# Nanobody substitutions against a Streptomycetaceae DDE family transposase

Target, a DDE family transposase from Streptomycetaceae (possibly a single domain): MFAVELSFTVDRVGVPPSTETVEASVLRNGCGGRTRLEHLRVRRIAQAMFVVAFLAARTAGDASDFARRIGWQVSAELRHLQYIGQRVWTGDDF

Starting nanobody, numbered sequentially rather than by an antibody scheme: QVQLVESGGGLVQAGGSLRLSCAASGSISRIIEMGWYRQAPGKQRELVAAIFFFGLIEYADSVKGRFTLSRDNAKNTVYLQMNSLKPEDTAVYYCNVDAGGDYWGQGTQVTVSS

Here is the predicted structure of the unmutated complex.
Amino acid sequence: MFAVELSFTVDRVGVPPSTETVEASVLRNGCGGRTRLEHLRVRRIAQAMFVVAFLAARTAGDASDFARRIGWQVSAELRHLQYIGQRVWTGDDF
Amino acid sequence: QVQLVESGGGLVQAGGSLRLSCAASGSISRIIEMGWYRQAPGKQRELVAAIFFFGLIEYADSVKGRFTLSRDNAKNTVYLQMNSLKPEDTAVYYCNVDAGGDYWGQGTQVTVSS
């Protein structure tokens, strides 16, 4: 079990997506793979959007690859939201 | 599983302060987020403040600048310092822990008189 943090910046111009819209996009893009998305939470803080998710993955590398792919796919799908990176967290970190 | 013990509620005059605490015990690995929600009579439960395990905090707009959330990682305890209280802050305050699913405290009443 891994936790992943996806980080996005929110454009200052235009109407950025709601946290619910980001959640739906992550769920759509997180289906159908060997890495399973077990749970997620989306929060907006100032000009940033954070997605933290629990993943059932075999390795930290698989979790990282999954998170990177989802981050780019969400940014491609939603206007005014820029993916800037991810972190992978193990059980020792939470 | 996770057990939550809330304390610190009560009756206070407008402009006053209260400090709520919530201690989590049991199987407390994999905590993604801890925080506080509140529910006034006839209203839906709303977020007050929440902290991600990596330290980032979200506040409801209505409490920014008046409430401060903090966490003692050694005790798995969060504190909500509530300053400049208003009658509108009157509600039952619930501790919430997200550990791959939501755990809720029993609630503590906060009443702010004018």

All structures and binding outcomes described here were computed, not measured.

## Step 1: F54Y/L56K

In the binder's CDR2, Phe54 lay against the target's Glu5, Val52 and Trp89, and Leu56 against its Ile45 and Phe50. With both replaced, the variant underperformed the starting design in silico, so the start remained the reference, the best design so far. No reliable pose emerged. A lysine probably suited the hydrophobic Ile45/Phe50 patch poorly, although the pair did not separate the effects.

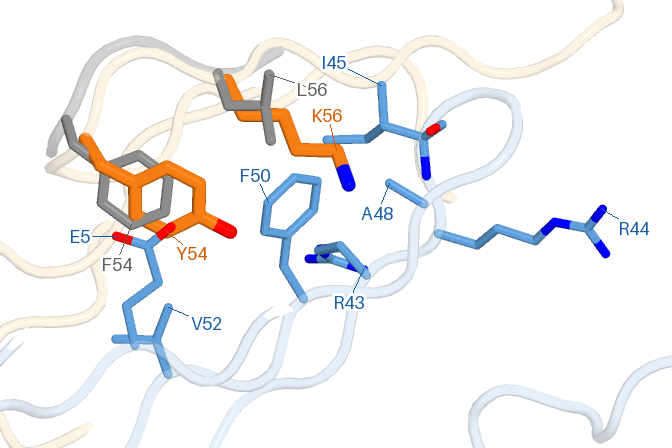
F54Y/L56K laid onto the earlier pose near target Glu5, Ile45, Phe50 and Val52, with old side chains gray, new ones orange and target residues blue. The close-ups each come from a single predicted structure, whose polar contacts are dashed; the text counts only contacts that most of the models share.

## Step 2: I31V

Ile31 in CDR1 only grazed the target's Phe94. The valine variant outperformed the reference in silico and replaced it. Val31 was just as peripheral, so the contacts did not explain the gain.

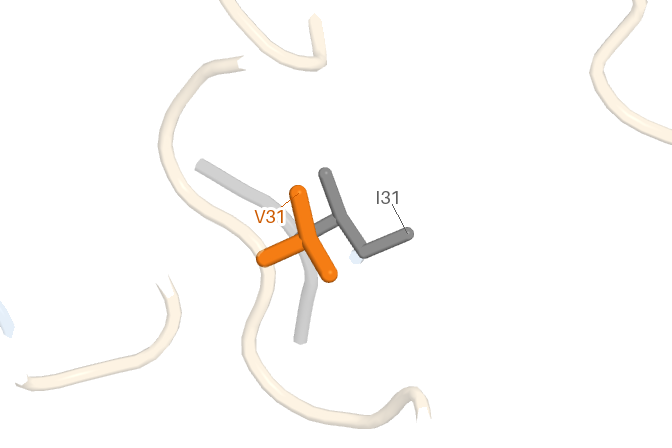
I31V, with no target residue close enough to draw.

## Step 3: F54Y/N96E

The binder's Phe54 rested against target Glu5, Val52 and Trp89, while Asn96 in CDR3 brushed target Arg41. This pair outperformed the reference in silico, and both substitutions were kept.

Tyr54 preserved the ring's packing and added a hydrogen bond to Glu5, and Glu96 formed a salt bridge with Arg41. The binder's Ile32 also settled against target His39, Leu40 and Arg41, while its Arg30 left target Phe94. Either new polar contact could have helped. The tolerance of tyrosine here made L56K the likelier liability in step 1.

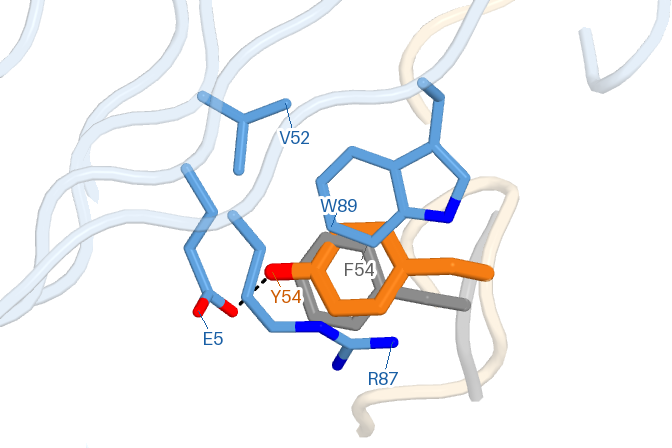
F54Y with target Glu5, Val52, Arg87 and Trp89.

## Step 4: D98S/G100P

Asp98 in CDR3 lay against the target's His39 and Arg41, hydrogen bonding to the first and forming a salt bridge with the second. The binder's Gly100 skimmed His39. In silico, the variant underperformed the reference by a wide margin and was dropped. It could not be placed with confidence; this background may not have tolerated losing a charge pair while stiffening the loop.

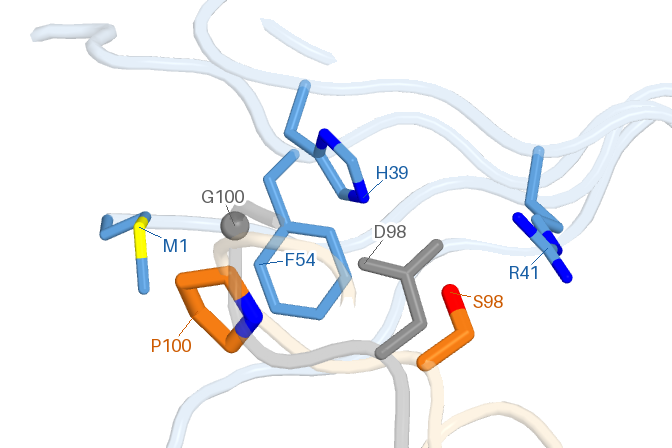
D98S/G100P with target Met1, His39, Arg41 and Phe54.

## Step 5: E33K/L56P

Glu33 in CDR1 formed salt bridges with target Arg41 and Arg43, and the binder's Leu56 covered target Ile45 and Phe50. The double substitution underperformed severely in silico and was discarded. No dependable pose was found. Lysine would have faced the arginines with a like charge, and proline could have bent CDR2 while giving up leucine's packing.

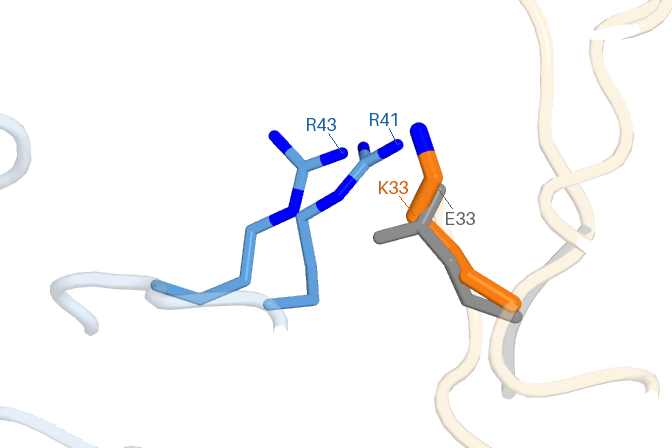
E33K laid onto the earlier pose, with target Arg41 and Arg43.

## Step 6: S29R

Ser29 in CDR1 had no lasting contact with the target. The arginine variant roughly matched the reference in silico and was not adopted. Arg29 found no stable partner either, which fitted the neutral result.

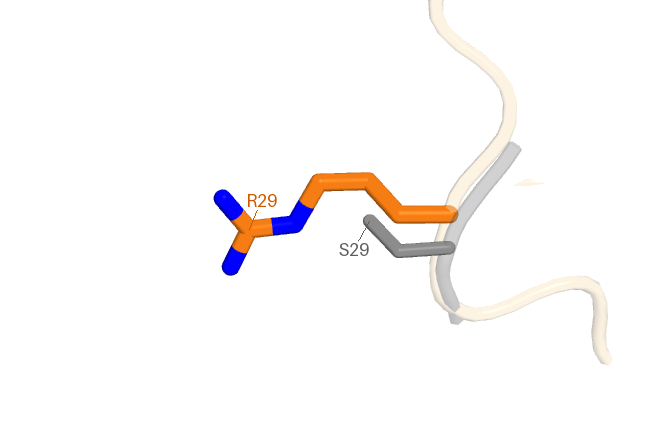
S29R, with no target residue near enough to show.

## Step 7: E33W/A50E

The binder's Glu33 paired with target Arg41 and Arg43, and Ala50 in CDR2 lay at the fringe of Arg43. Changing both gave a design that heavily underperformed in silico, leaving the reference in place. Its pose was uncertain. Tryptophan removed the paired charge and added bulk, and a glutamate at position 50 apparently could not compensate, or was itself too crowded.

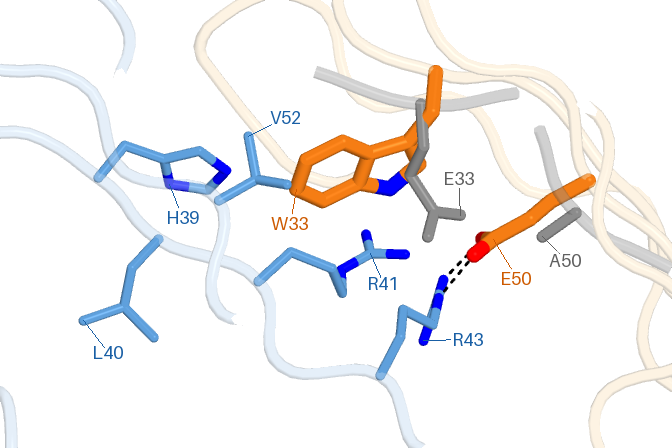
E33W/A50E with target His39, Leu40, Arg41, Arg43 and Val52.

## Step 8: S29R/E58N

The binder's Ser29 was still without a partner, while Glu58 in CDR2 touched target Arg43 and Ile45 and formed a salt bridge with the arginine. Together the substitutions outperformed the reference in silico and were carried forward.

Arg29 remained unengaged, Asn58 kept only the Ile45 contact, and the binder's Glu33 lost its packing against Arg41 but not its salt bridges. Because S29R alone had been neutral, E58N was the likely source of the gain. The contacts did not show why giving up a salt bridge helped.

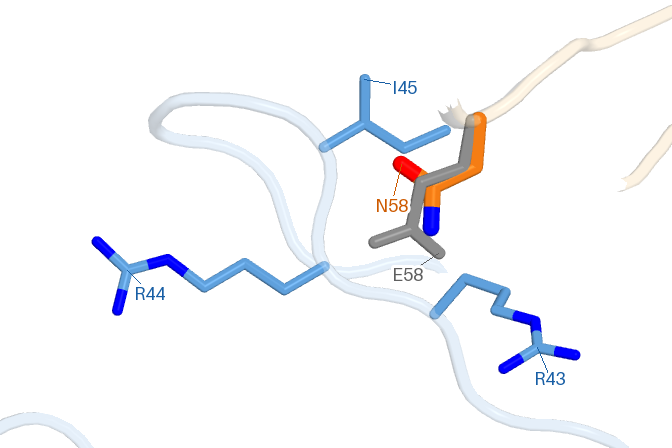
E58N with target Arg43, Arg44 and Ile45.

## Step 9: F52P/G101R

Phe52 in CDR2 lay across the target's Arg41, Arg43 and Val52, and Gly101 in CDR3 had a glancing contact with target His39. The variant underperformed badly in silico and was set aside. It yielded no trustworthy pose. Proline removed an aromatic face suited to arginine side chains, while Arg101 brought positive charge toward an already basic strand; either could have been responsible.

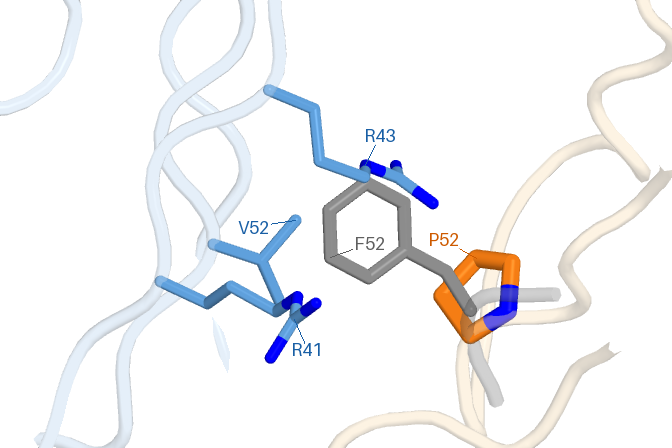
F52P with target Arg41, Arg43 and Val52.

## Step 10: D98S/G100P

The pair from step 4 returned on a reference that now carried Arg29 and Asn58. As before, the binder's Asp98 engaged target His39 and Arg41, and Gly100 just reached His39. This time the variant outperformed in silico and became the reference.

Ser98 hydrogen bonded to both His39 and Arg41, and Pro100 nestled against His39. The binder's Asp102 lost its salt bridge to Arg41, but Arg29 now formed salt bridges with target Asp92 and Asp93 and lay against the latter. That new anchor, unavailable to Ser29, may explain why the same substitutions fared so differently.

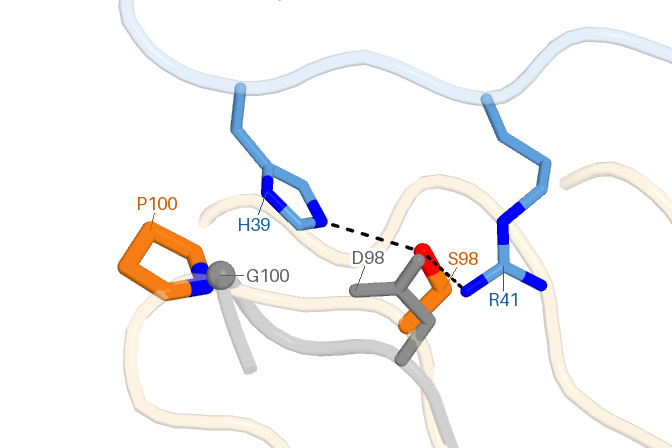
D98S/G100P with target His39 and Arg41.

## Step 11: F52W/I57L

The binder's Phe52 covered target Arg41, Arg43 and Val52, whereas Ile57 in CDR2 was only marginally in touch with target Ile45. In silico the pair greatly underperformed the reference and was not retained.

Trp52 kept the old contacts and also reached target Val42 and Phe50, while Leu57 stayed marginal. The binder's Asp102 regained Arg41, but Arg29 lost its packing against target Asp93, and Arg30 lost both packing and a backbone hydrogen bond with target Asp92. The larger ring may have shifted the binder enough to loosen CDR1.

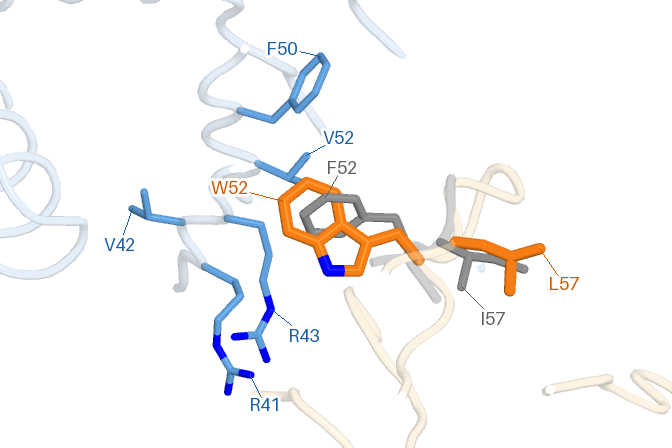
F52W/I57L with target Arg41, Val42, Arg43, Phe50 and Val52.

## Step 12: R30N/N58D

Arg30 in CDR1 lay against the target's Met1, Phe54 and Asp92, with a salt bridge to Glu38 and a backbone hydrogen bond to Asp92. The binder's Asn58 touched target Ile45. The reference stood, as this variant underperformed it sharply in silico.

Asn30 retained only target Phe54, and the neighboring Arg29 lost Asp92 and Asp93. Asp58 touched Arg43 and Ile45 without forming a salt bridge. Small gains elsewhere, including a hydrogen bond from binder Asp102 to target His39, did not compensate. Weakened CDR1 anchoring was the likeliest cause, though the acid at position 58 may have contributed.

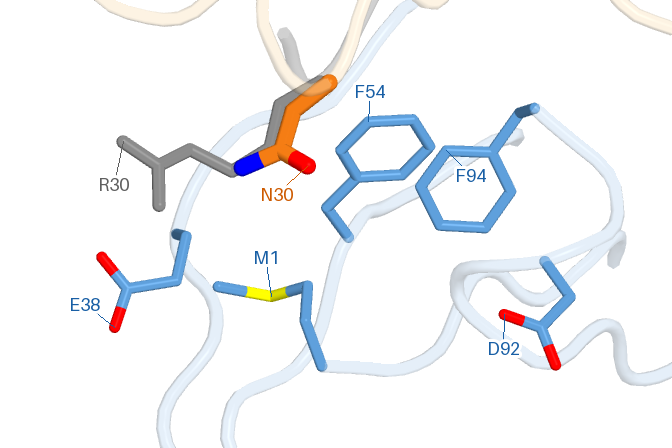
R30N with target Met1, Glu38, Phe54, Asp92 and Phe94.

## Step 13: Y54I

The binder's Tyr54 hydrogen bonded to target Glu5 and lay against Glu5, Val52 and Trp89. Isoleucine underperformed it in silico by a large margin, so tyrosine stayed.

Ile54 still touched Glu5 and Trp89 but lost the hydrogen bond and Val52. The binder's Arg30 also let go of target Asp92, and its Tyr37 lost a hydrogen bond to target Arg41. This single substitution suggested that the site needed a ring's reach and flat surface, beyond hydrophobicity alone.

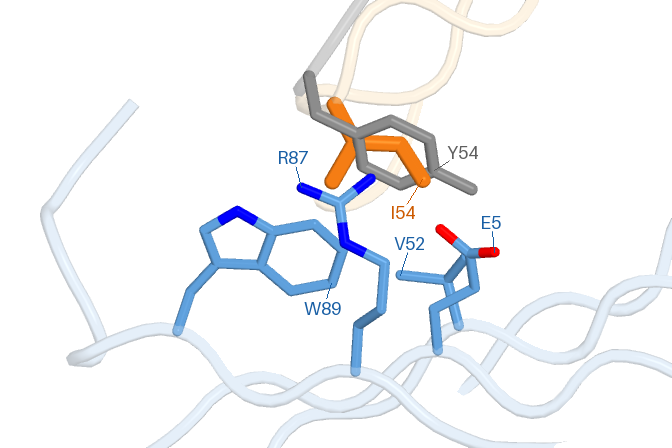
Y54I with target Glu5, Val52, Arg87 and Trp89.

## Step 14: P100V

Pro100 in CDR3 sat against the target's His39. The valine variant underperformed the reference in silico and was not kept. Val100 made only faint contact with His39, and the binder's Arg29 lost target Asp92 and Asp93, although Asp102 recovered its salt bridge to Arg41. Proline's constrained backbone may have supported a pose in which CDR3 and CDR1 could both engage.

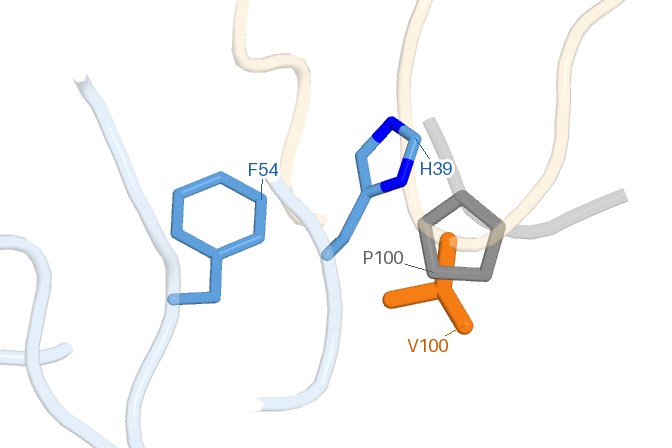
P100V with target His39 and Phe54.

## Step 15: N58E/S98D

These substitutions restored two starting residues, replacing the binder's Asn58, which touched target Ile45, and Ser98, which hydrogen bonded to target His39 and Arg41. The result underperformed steeply in silico and was abandoned. No pose was predicted with confidence. Both acids had formed salt bridges in earlier references, so their fit probably depended on context, perhaps on whether position 100 held glycine or proline.

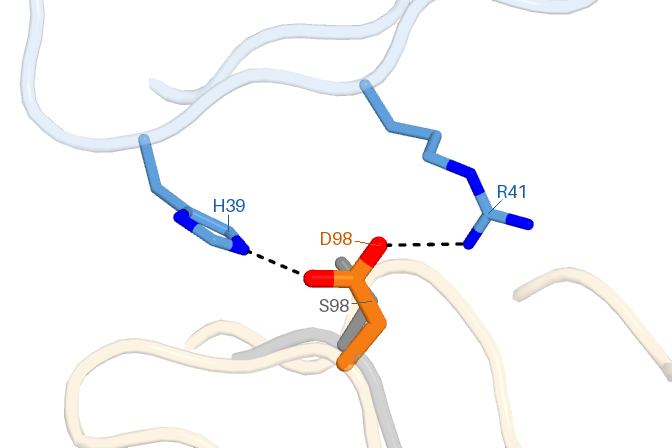
S98D with target His39 and Arg41.

## Step 16: F52W/P100H

The binder's Phe52 rested on target Arg41, Arg43 and Val52, and its Pro100 on target His39. Substituting both produced a design that strongly underperformed in silico, and the reference was unchanged. The binding mode was unresolved. Steps 11 and 14 cast suspicion on both substitutions, one for adding bulk and the other for releasing proline's constraint.

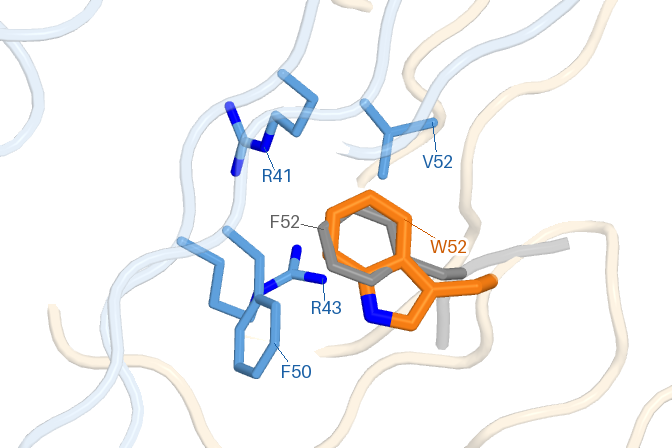
F52W with target Arg41, Arg43, Phe50 and Val52.

## Step 17: Y54N/S98L

The binder's Tyr54 bonded to target Glu5 and contacted Val52 and Trp89, while Ser98 bonded to target His39 and Arg41. In silico, this combination underperformed drastically and went no further. It gave no credible pose. Asparagine lacked the ring at position 54, and leucine's side chain could not hydrogen bond at 98, so both sites plausibly suffered.

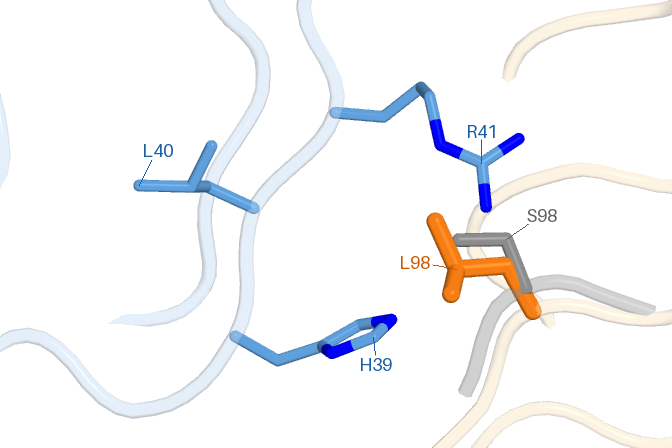
S98L laid onto the earlier pose, with target His39, Leu40 and Arg41.

## Step 18: I28R/R29N

In CDR1, Ile28 lightly brushed target Asp93, and Arg29 formed salt bridges with Asp92 and Asp93. Moving the arginine back one position in this way made the design underperform considerably in silico, and it was rejected.

Neither Arg28 nor Asn29 held a target contact. The binder's Arg30 lost Asp92 and its framework Lys75 lost target Phe94, although Asp102 gained bonds to target His39 and Arg41. The acidic loop seemed to need the charge precisely placed.

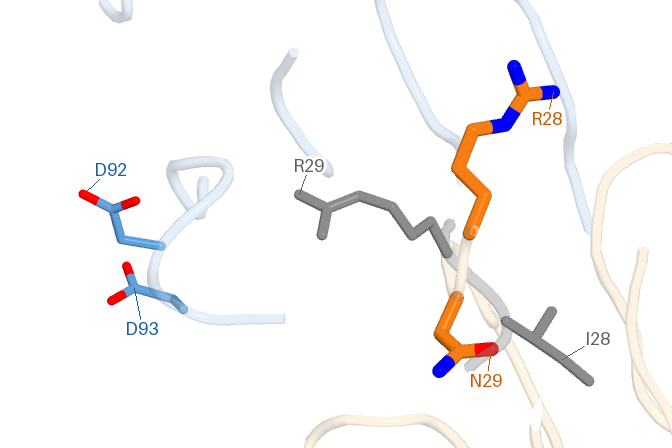
I28R/R29N with target Asp92 and Asp93.

## Step 19: I28L/F53T

The binder's Ile28 lay at the edge of target Asp93, while Phe53 in CDR2 sat among the target's Ala3, Val52, Trp89 and Phe94. This variant fell far short, underperforming the reference in silico, and was not adopted. Its placement could not be established. I28L was conservative and peripheral, so removing the ring from a hydrophobic cluster was the more probable cause.

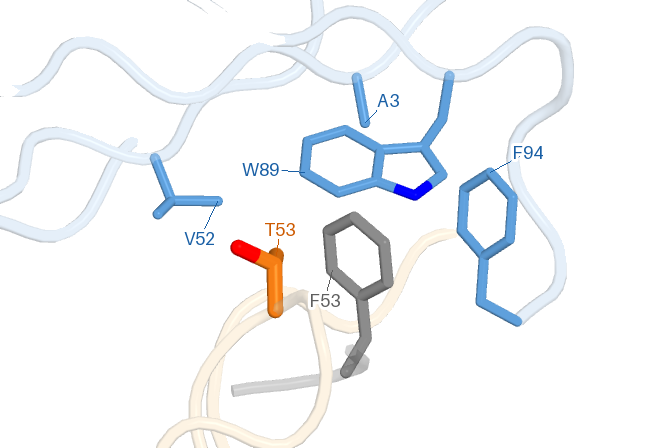
F53T laid onto the earlier pose, with target Ala3, Val52, Trp89 and Phe94.

## The final design

The best design was the reference from step 10, carrying S29R/I31V/F54Y/E58N/N96E/D98S/G100P. It far outperformed the start in silico, and its interface was predicted with confidence.

Final sequence: QVQLVESGGGLVQAGGSLRLSCAASGSIRRVIEMGWYRQAPGKQRELVAAIFFYGLINYADSVKGRFTLSRDNAKNTVYLQMNSLKPEDTAVYYCEVSAPGDYWGQGTQVTVSS

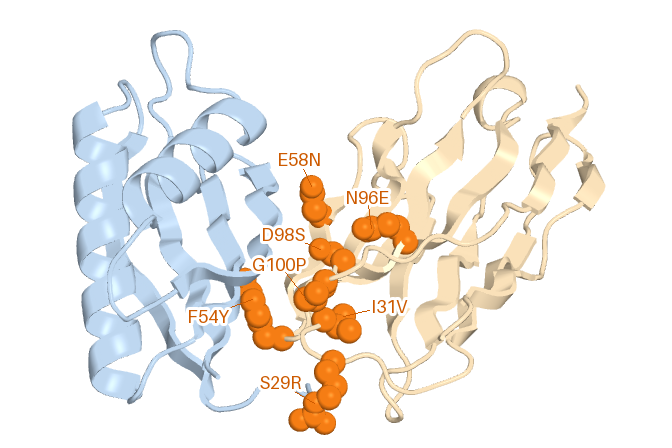
The whole final complex, with the target pale blue, the binder pale orange and side chains that differ from the start as orange spheres.

## What the predictions favored against this target

On the strand bearing target His39, Arg41 and Arg43, the predictions favored acids at binder positions 33 and 96, hydrogen bonds from Tyr37 and Ser98, and Phe52 across the arginines. Pro100 suited His39. More negative charge was not automatically better, since the best design had neutral residues at 58 and 98.

The target's hydrophobic surface was best served by binder Phe53 against Ala3, Val52, Trp89 and Phe94, Leu56 against Ile45 and Phe50, and Ile32 against Leu40, Val52 and Phe54. Binder position 54 favored an aromatic ring, with tyrosine also bonding to target Glu5.

The target's Glu38, Asp92 and Asp93 favored arginines at binder positions 29 and 30. Their hold on the Asp92/Asp93 loop weakened in every underperforming variant after step 10 that could be placed, even when the substitutions lay elsewhere.

The predictions argued against removing Glu33 or the CDR2 rings, enlarging Phe52, putting lysine or proline at 56, shifting the CDR1 arginines, or replacing Pro100 in the final background. Most of these warnings rested on paired substitutions, with only Y54I and P100V tested alone. Background mattered too: D98S/G100P was favored only once Arg29 and Asn58 were present.